Mutating a nanobody against a UPF0033 domain-containing protein

Our target is a UPF0033 domain-containing protein from Pseudomonadota, with this sequence: MKEINLERLLCPMPVIKTQNALRGMQSGEQLKVICTDPGTMHDIPAWCKVNDYILVEAKQVEDKYQFVIEVK

Our starting binder is this nanobody, numbered sequentially along its chain: QWQLVESGGGLVQAGGSLRLSCTASGFTFSTYPMAWYRQTAGNEREWVAFILDDGFALYAKSVKGRFTISRDNAKNTVYLQMNSLKPEDTAVYYCATIELISGDRYETHWGQGTPVTVSS

A model of the two together, with the target as the first chain:
């Protein structure tokens, strides 16, 4: 599973890099995204919903926010 | 070369409205994200609003519900509609775009800024 580390990046950078990483991916592939900006718990799910990506997981582990996104 | 030129700043009373514009050249505007930042003296630039090439928009908490970002790709222009302005919105407003470079690096390209003063 492809993983990108977006720790210490503030809005809007996590959404921009997530979009870029997903553009090269095929249907059924998953991307793991690791963030520290608490705003990402709203922003990444909202972006996924609008762009029809499957948000497989969104969770907070201590000071990190982790997402698993699947390309339809 | 990438150029961003802001306009529309000025002096306005609290509760009023302004619309900022930013015209871009030197890159394929329609495929790049656009953003507005603002800066007060002695502070770092603060992100205000952001719009992706697909139209997805995000706002800083301090401006959500009052400011609206939009883009017109045919005119290579991004806008910031600022309503219900407060004295704390006083700042120099900068248009920006973000160029992703190979690896994890990126570069932010800035306009020269347009000053906004909101008087009480």
């Amino acid at each position: 599973m492809k993983e990108i580390n977006l720790e210490r990046l503030l809005c809007p950078m996590p959404v921009i890099k997530t979009q870029n990483a997903l553009r090269g991916m095929q249907s059924g592939e998953q991307l793991k995204v690791i963030c520290t900006d608490p705003g990402t718990m709203h922003d990444i799910p909202a972006w996924c919903k609008v762009n029809d990506y499957i948000l497989v997981e969104a969770k907070q582990v201590e000071d990190k926010y982790q997402f698993v996104i699947e390309v339809k | 070369q990438w150029q961003l030129v802001e306009s529309g700043g000025g002096l306005v009373q609290a509760g009023g409205s302004l619309r900022l514009s930013c015209t871009a050249s030197g890159f394929t505007f329609s495929t790049y994200p656009m953003a507005w930042y603002r800066q007060t003296a002695g502070n770092e630039r603060e992100w205000v609003a952001f719009i992706l090439d697909d139209g997805f928009a995000l706002y800083a908490k301090s401006v959500k519900g009052r400011f609206t970002i939009s883009r017109d790709n045919a005119k290579n222009t991004v806008y910031l509609q600022m309503n219900s302005l407060k004295p704390e919105d006083t700042a120099v407003y900068y248009c920006a775009t973000i160029e992703l470079i190979s690896g994890d690096r990126y570069e932010t390209h800035w306009g020269q800024g347009t000053p906004v003063t909101v008087s009480s």

Nothing here is measured in an experiment; structures and binding effects alike are computational predictions.

We begin with L52I, in the binder's CDR2 loop, where Leu52 rests against the target's Ile16, Gln19 and Trp47. According to the prediction, L52I appears to compromise binding severely. The mutant has no reliable pose, so we cannot read its contacts. Isoleucine is as hydrophobic as leucine but branches closer to the backbone, which suggests that shape matters here. The starting sequence remains our working design.

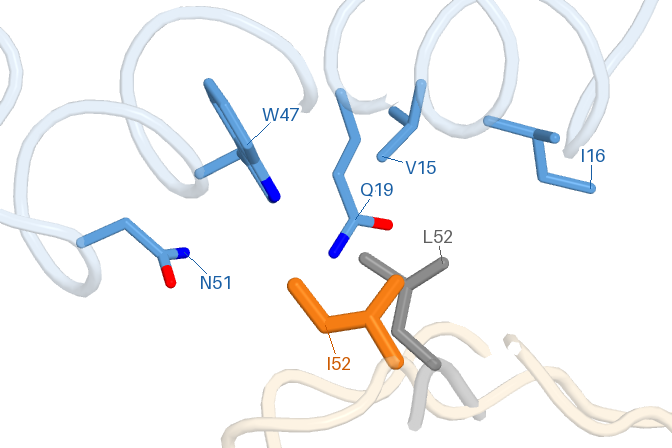
Here is L52I, with the old side chain in gray, the new one in orange, and target residues Val15, Ile16, Gln19, Trp47 and Asn51 in blue. Each close-up shows one of several predicted models, with close polar atoms joined by dashes; the description keeps to bonds found in a majority of the models.

Next comes D53H+I98V. The binder's Asp53 hydrogen-bonds to target Gln19 and forms a salt bridge with Arg23, while Ile98, in CDR3, lies against target Met13 and Ile16. The pair is worth a look, because it is predicted to impair binding greatly. No dependable complex emerges. Losing the negative charge could be responsible, as could shortening the hydrophobic side chain, and we keep neither change.

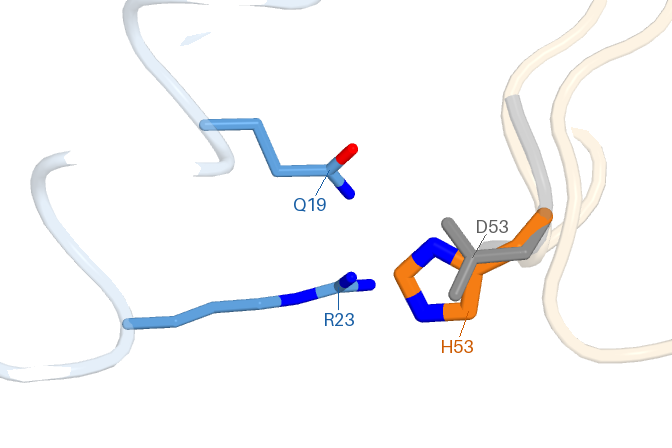
D53H is shown near target Gln19 and Arg23, with the mutant laid onto the earlier design's pose.

Now take F50W+D53Y. The binder's Phe50, in CDR2, covers target Pro12 and Ile16, and Asp53 still pairs with target Gln19 and Arg23. The binder with these mutations is predicted to underperform the working design by a wide margin. Its placement is uncertain. Two larger side chains may crowd the interface, and tyrosine cannot make the salt bridge, but we cannot separate these effects.

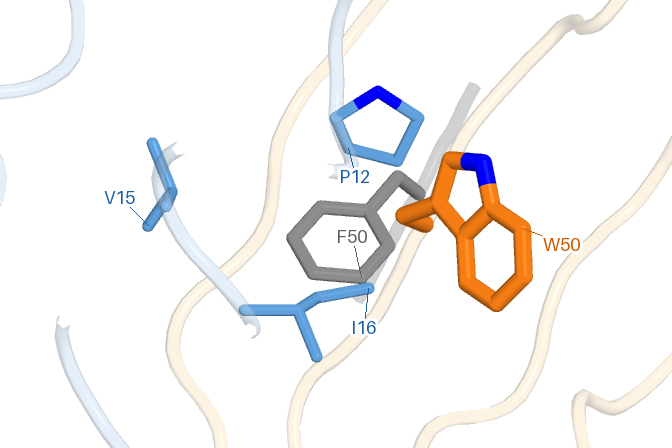
F50W appears beside target Pro12, Val15 and Ile16.

P33A takes us to CDR1, where the binder's Pro33 touches target Ile16. For this mutant, predicted binding deteriorates, so proline stays. Ala33 still reaches Ile16, but the binder's Ile98 no longer does. Perhaps the rigid proline ring helps arrange the side chains around that hydrophobic spot.

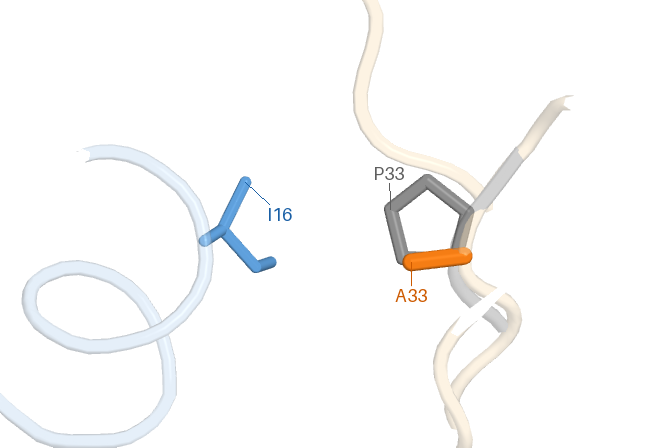
P33A is drawn with target Ile16.

D54E lengthens an acidic side chain in CDR2, where Asp54 hydrogen-bonds to target Gln19. The computed call is improved binding relative to the working design. Glu54 bonds to the target's Trp47 and Asn51 instead, and its extra methylene plausibly brings the carboxylate within easier reach of those donors. We carry D54E forward.

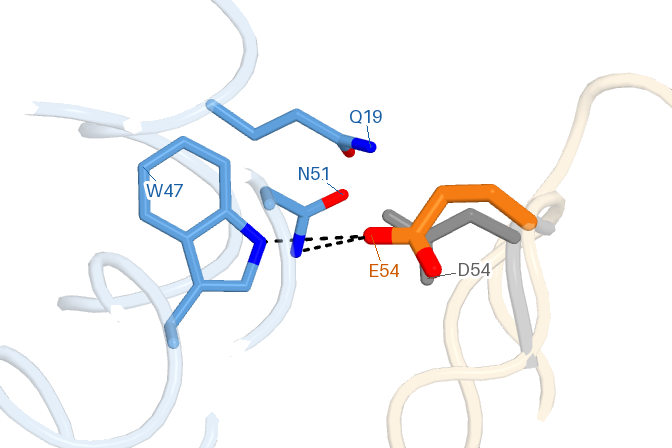
D54E is shown among target Gln19, Trp47 and Asn51.

Consider L58W+L100N. The binder's Leu58, in CDR2, sits against target Asp43, and Leu100, in CDR3, against target Ile16 and Asn20. Introduce both and what you get is a steep decline in predicted binding. There is no trustworthy pose to inspect. Tryptophan may be too bulky, or asparagine too polar to cover Ile16, and we discard the pair.

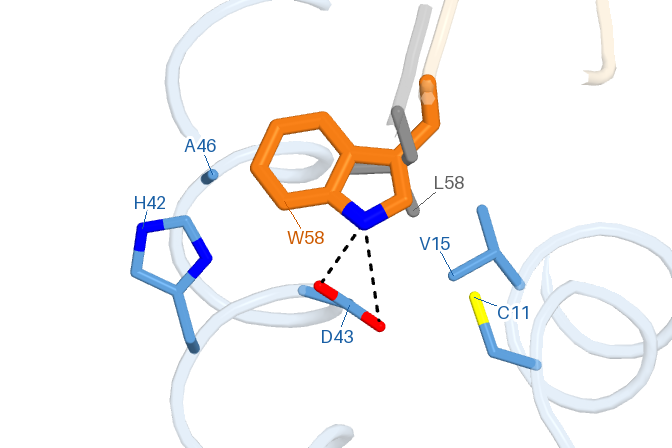
L58W is drawn with target Cys11, Val15, His42, Asp43 and Ala46.

In L58S+Y106F, the binder's Leu58, beside target Asp43, changes along with Tyr106, a CDR3 residue lying on target Met13 and Lys17. By the calculation, this pair appears to boost binding. Ser58 hydrogen-bonds to Asp43, and Phe106 keeps the tyrosine's partners. Nearby, the binder's Phe56 gains target Asp43 but loses target Val15 and Val50, and binder Leu52 draws away from Gln19. A hydroxyl probably suits a carboxylate better than leucine does, although this mutant alone cannot assign the credit. Both mutations join the working design.

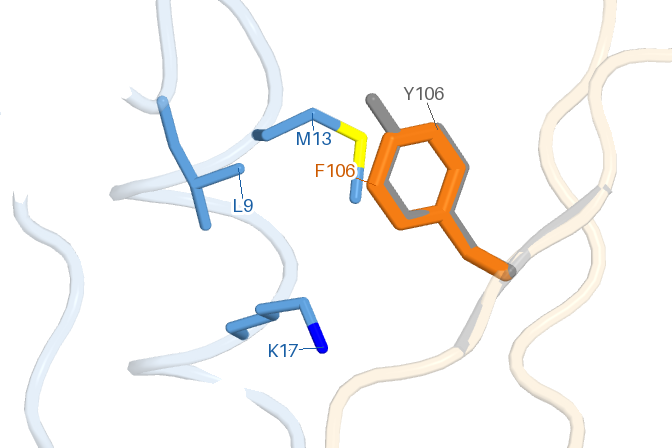
Y106F appears with target Leu9, Met13 and Lys17.

D104W changes the binder's Asp104, in CDR3, which makes a backbone hydrogen bond with target Lys17. This one deserves a look, because it impairs computed binding. Trp104 only grazes Lys17, and the hydrogen bond is gone. Aspartate may help position the loop, or its charge may suit the nearby lysine, so even a backbone contact can depend on the side chain. We retain Asp104.

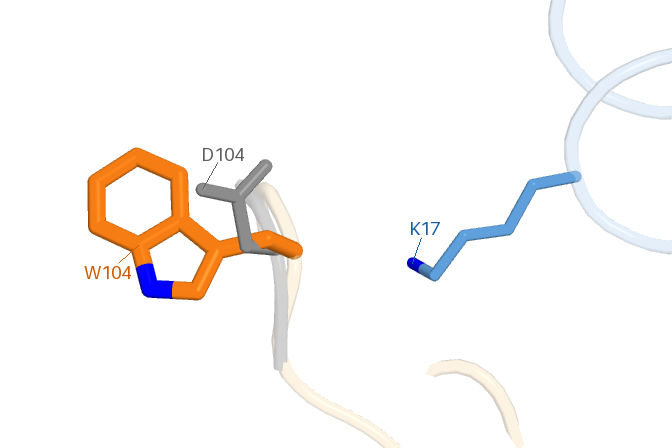
D104W is shown next to target Lys17.

Now we have F29L+F106Y. The binder's Phe29, in CDR1, has no lasting contact with the target, while Phe106 leans on target Met13 and Lys17. The binder with this pair roughly matches the working design in predicted binding. Leu29 also stays off the target and Tyr106 keeps the same partners, though binder Leu52 loses target Trp47. The hydroxyl at 106 seems to matter little, pointing to Ser58 as the likelier source of the earlier gain. The working design stands.

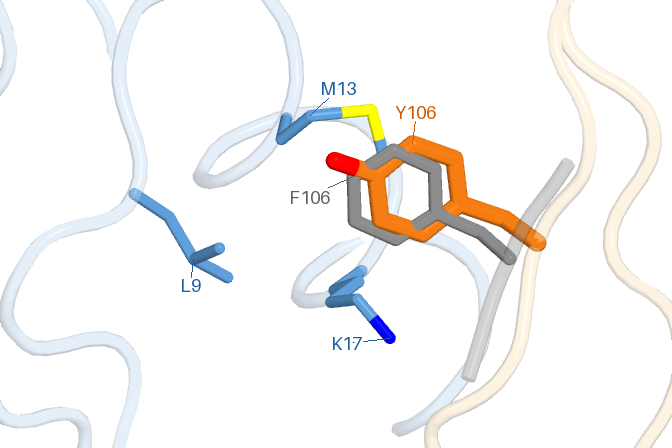
F106Y is drawn beside target Leu9, Met13 and Lys17.

E54D restores the original residue where the binder's Glu54 hydrogen-bonds to target Trp47 and Asn51. For this mutant, binding is expected to persist about unchanged. Asp54 now reaches both of those residues as well as target Gln19, while binder Leu52 slips off target Trp47. With the intervening mutations in place, the longer side chain seems unnecessary, so a mutation's value can depend on its neighbors. We keep Glu54.

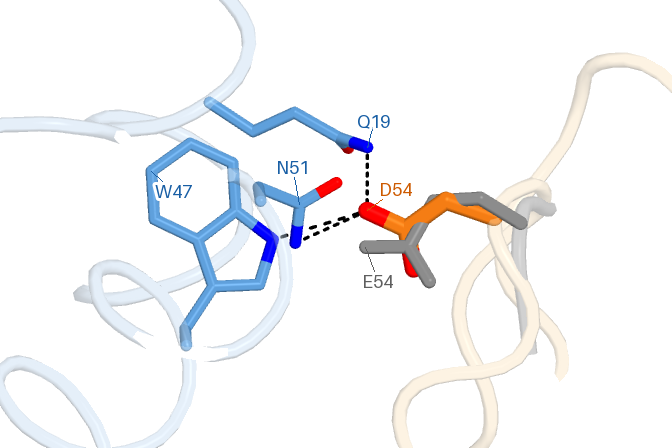
E54D appears among target Gln19, Trp47 and Asn51.

F50V replaces the binder's Phe50, which at this stage contacts target Pro12 and Val15. Here the computed call is stronger binding than the working design. The valine holds on to Pro12, binder Phe56 regains target Val15, and the framework's Lys64 forms a hydrogen bond to target His42, although binder Leu52 loses target Trp47. A smaller hydrophobic side chain may let the surrounding surfaces settle together. F50V goes forward.

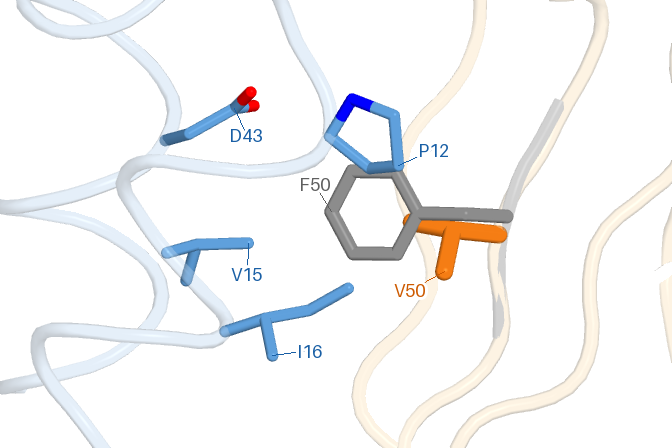
F50V is shown with target Pro12, Val15, Ile16 and Asp43.

Take V50A+I98E. The binder's Val50 touches target Pro12, and its Ile98 touches target Met13 and Ile16. Make these changes and you get a large drop in predicted binding. The mutant cannot be placed with any certainty. A charge against two hydrophobic side chains is likely to be costly, but alanine could also leave a gap at Pro12. Neither mutation is kept.

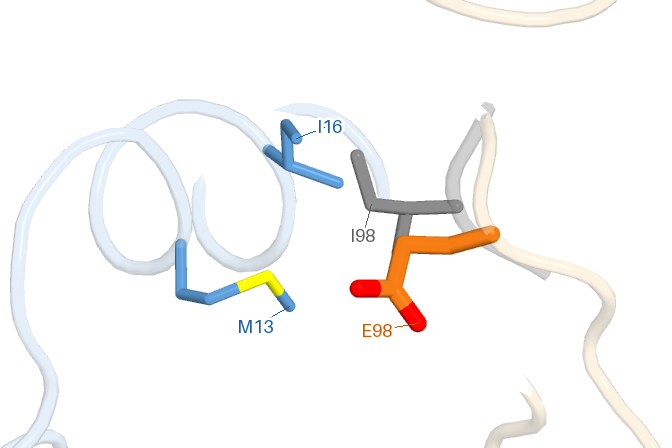
I98E is shown near target Met13 and Ile16, with the mutant superimposed on the earlier design's pose.

Next is F106Y on its own, where the binder's Phe106 meets target Met13 and Lys17. According to the prediction, it appears to be neutral. Tyrosine makes the same contacts, presumably through the ring the two residues share. This strengthens the inference that L58S drove the gain from L58S+Y106F. Phe106 stays.

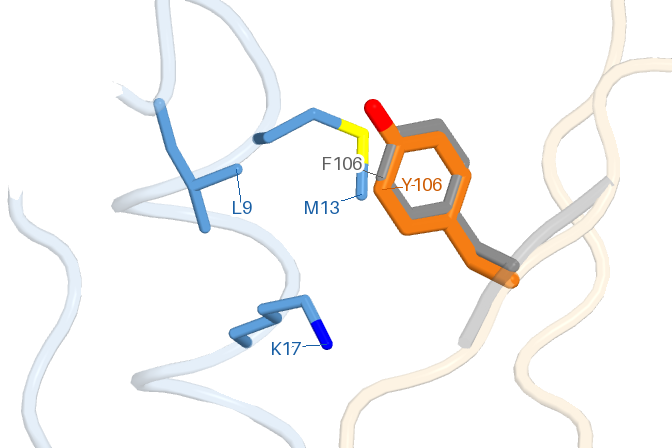
F106Y appears alongside target Leu9, Met13 and Lys17.

F56N alters the binder's Phe56, whose ring reaches from CDR2 to target Val15, Asp43, Ala46 and Trp47. It merits attention, because it is predicted to impair binding drastically. No convincing pose remains. A small polar amide probably cannot replace a broad ring on this largely hydrophobic helical surface, and we keep phenylalanine.

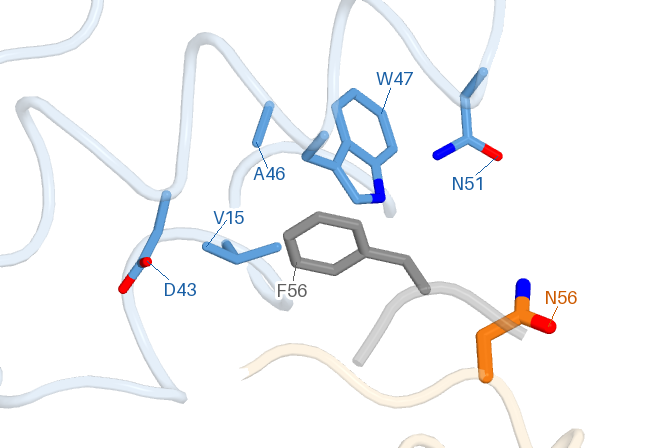
F56N is drawn with target Val15, Asp43, Ala46, Trp47 and Asn51.

L52F changes the binder's Leu52, which by now only brushes target Val15, Ile16, Gln19 and Trp47. The binder with L52F is predicted to fall far short of the working design. Phe52 does press against Val15, Ile16 and Gln19, but binder Phe56 trades target Val15 and Asp43 for target Val50, and binder Lys64 loses its bond to His42. The ring seems to win its own contacts by displacing its neighbors, so leucine stays.

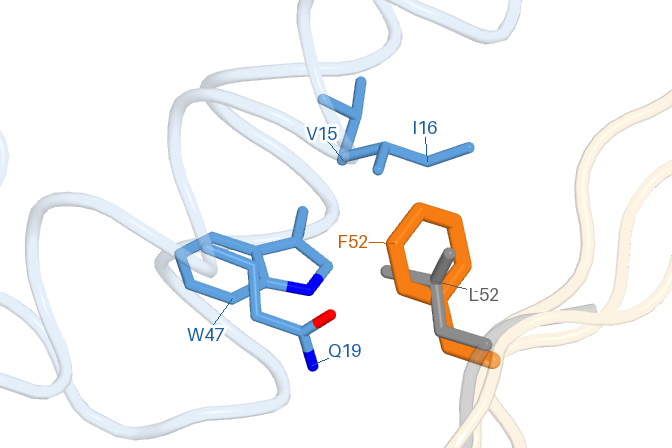
L52F is shown among target Val15, Ile16, Gln19 and Trp47.

F106W enlarges the binder's Phe106, the ring resting on target Met13 and Lys17. For this mutant, predicted binding stays about the same. Trp106 keeps both partners and adds target Leu9, while the bond from binder Lys64 to target His42 disappears. The gain and loss may offset each other, and the mutation is not adopted.

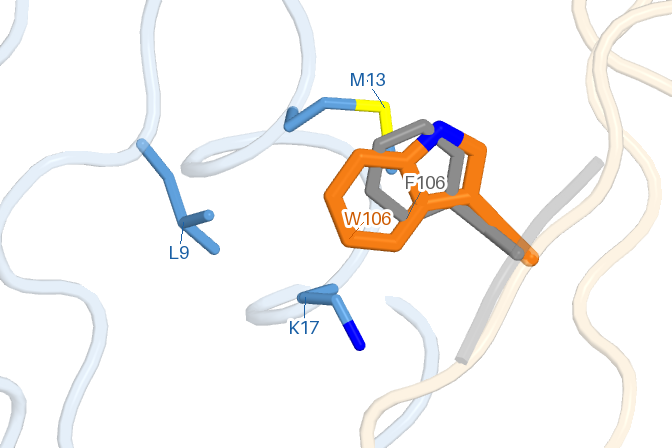
F106W appears with target Leu9, Met13 and Lys17.

The best design overall thus carries F50V+D54E+L58S+Y106F and is predicted to bind far better than the start, with a confidently modelled interface. Here is its sequence: QWQLVESGGGLVQAGGSLRLSCTASGFTFSTYPMAWYRQTAGNEREWVAVILDEGFASYAKSVKGRFTISRDNAKNTVYLQMNSLKPEDTAVYYCATIELISGDRFETHWGQGTPVTVSS

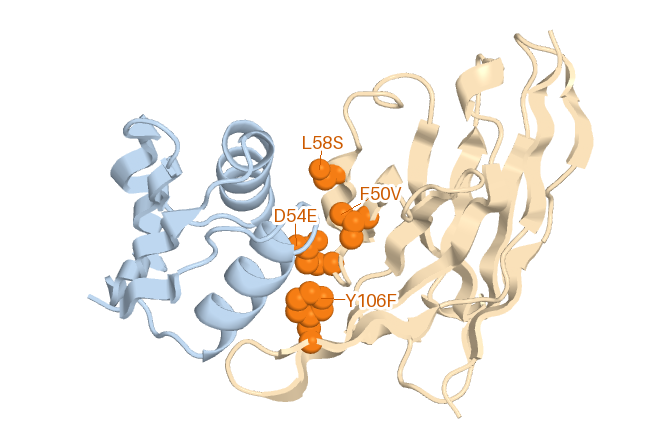
The whole final complex shows the target in pale blue and the binder in pale orange, with side chains that differ from the start as orange spheres.

So what does this target want? The predictions favor well-fitted hydrophobic cover for its Cys11, Pro12, Met13 and Ile16, supplied by the binder's Pro33, Trp47, Val50, Ile98 and Leu100. Proline does better than alanine at 33, and valine better than phenylalanine at 50. They also favor the ring of binder Phe56 against target Val15, Ala46 and Trp47, and leucine at binder position 52, however light its contacts. At binder position 106, phenylalanine, tyrosine and tryptophan serve about equally.

Around that core, the predictions favor matched polar partners: a small hydrogen-bond donor at binder position 58 for target Asp43, either acidic residue at 54 for target Trp47 and Asn51 once the neighbors allow it, and Asp104 beside target Lys17. The best design also keeps Asp53 facing target Gln19 and Arg23.

On the binder, they argue against isoleucine or phenylalanine at 52, asparagine at 56 and tryptophan at 104. Removing the charge at 53, putting tryptophan at 50 or 58, shrinking 50 to alanine, and making 98 or 100 smaller or polar all look risky too, though those changes appear only in pairs and cannot be blamed individually.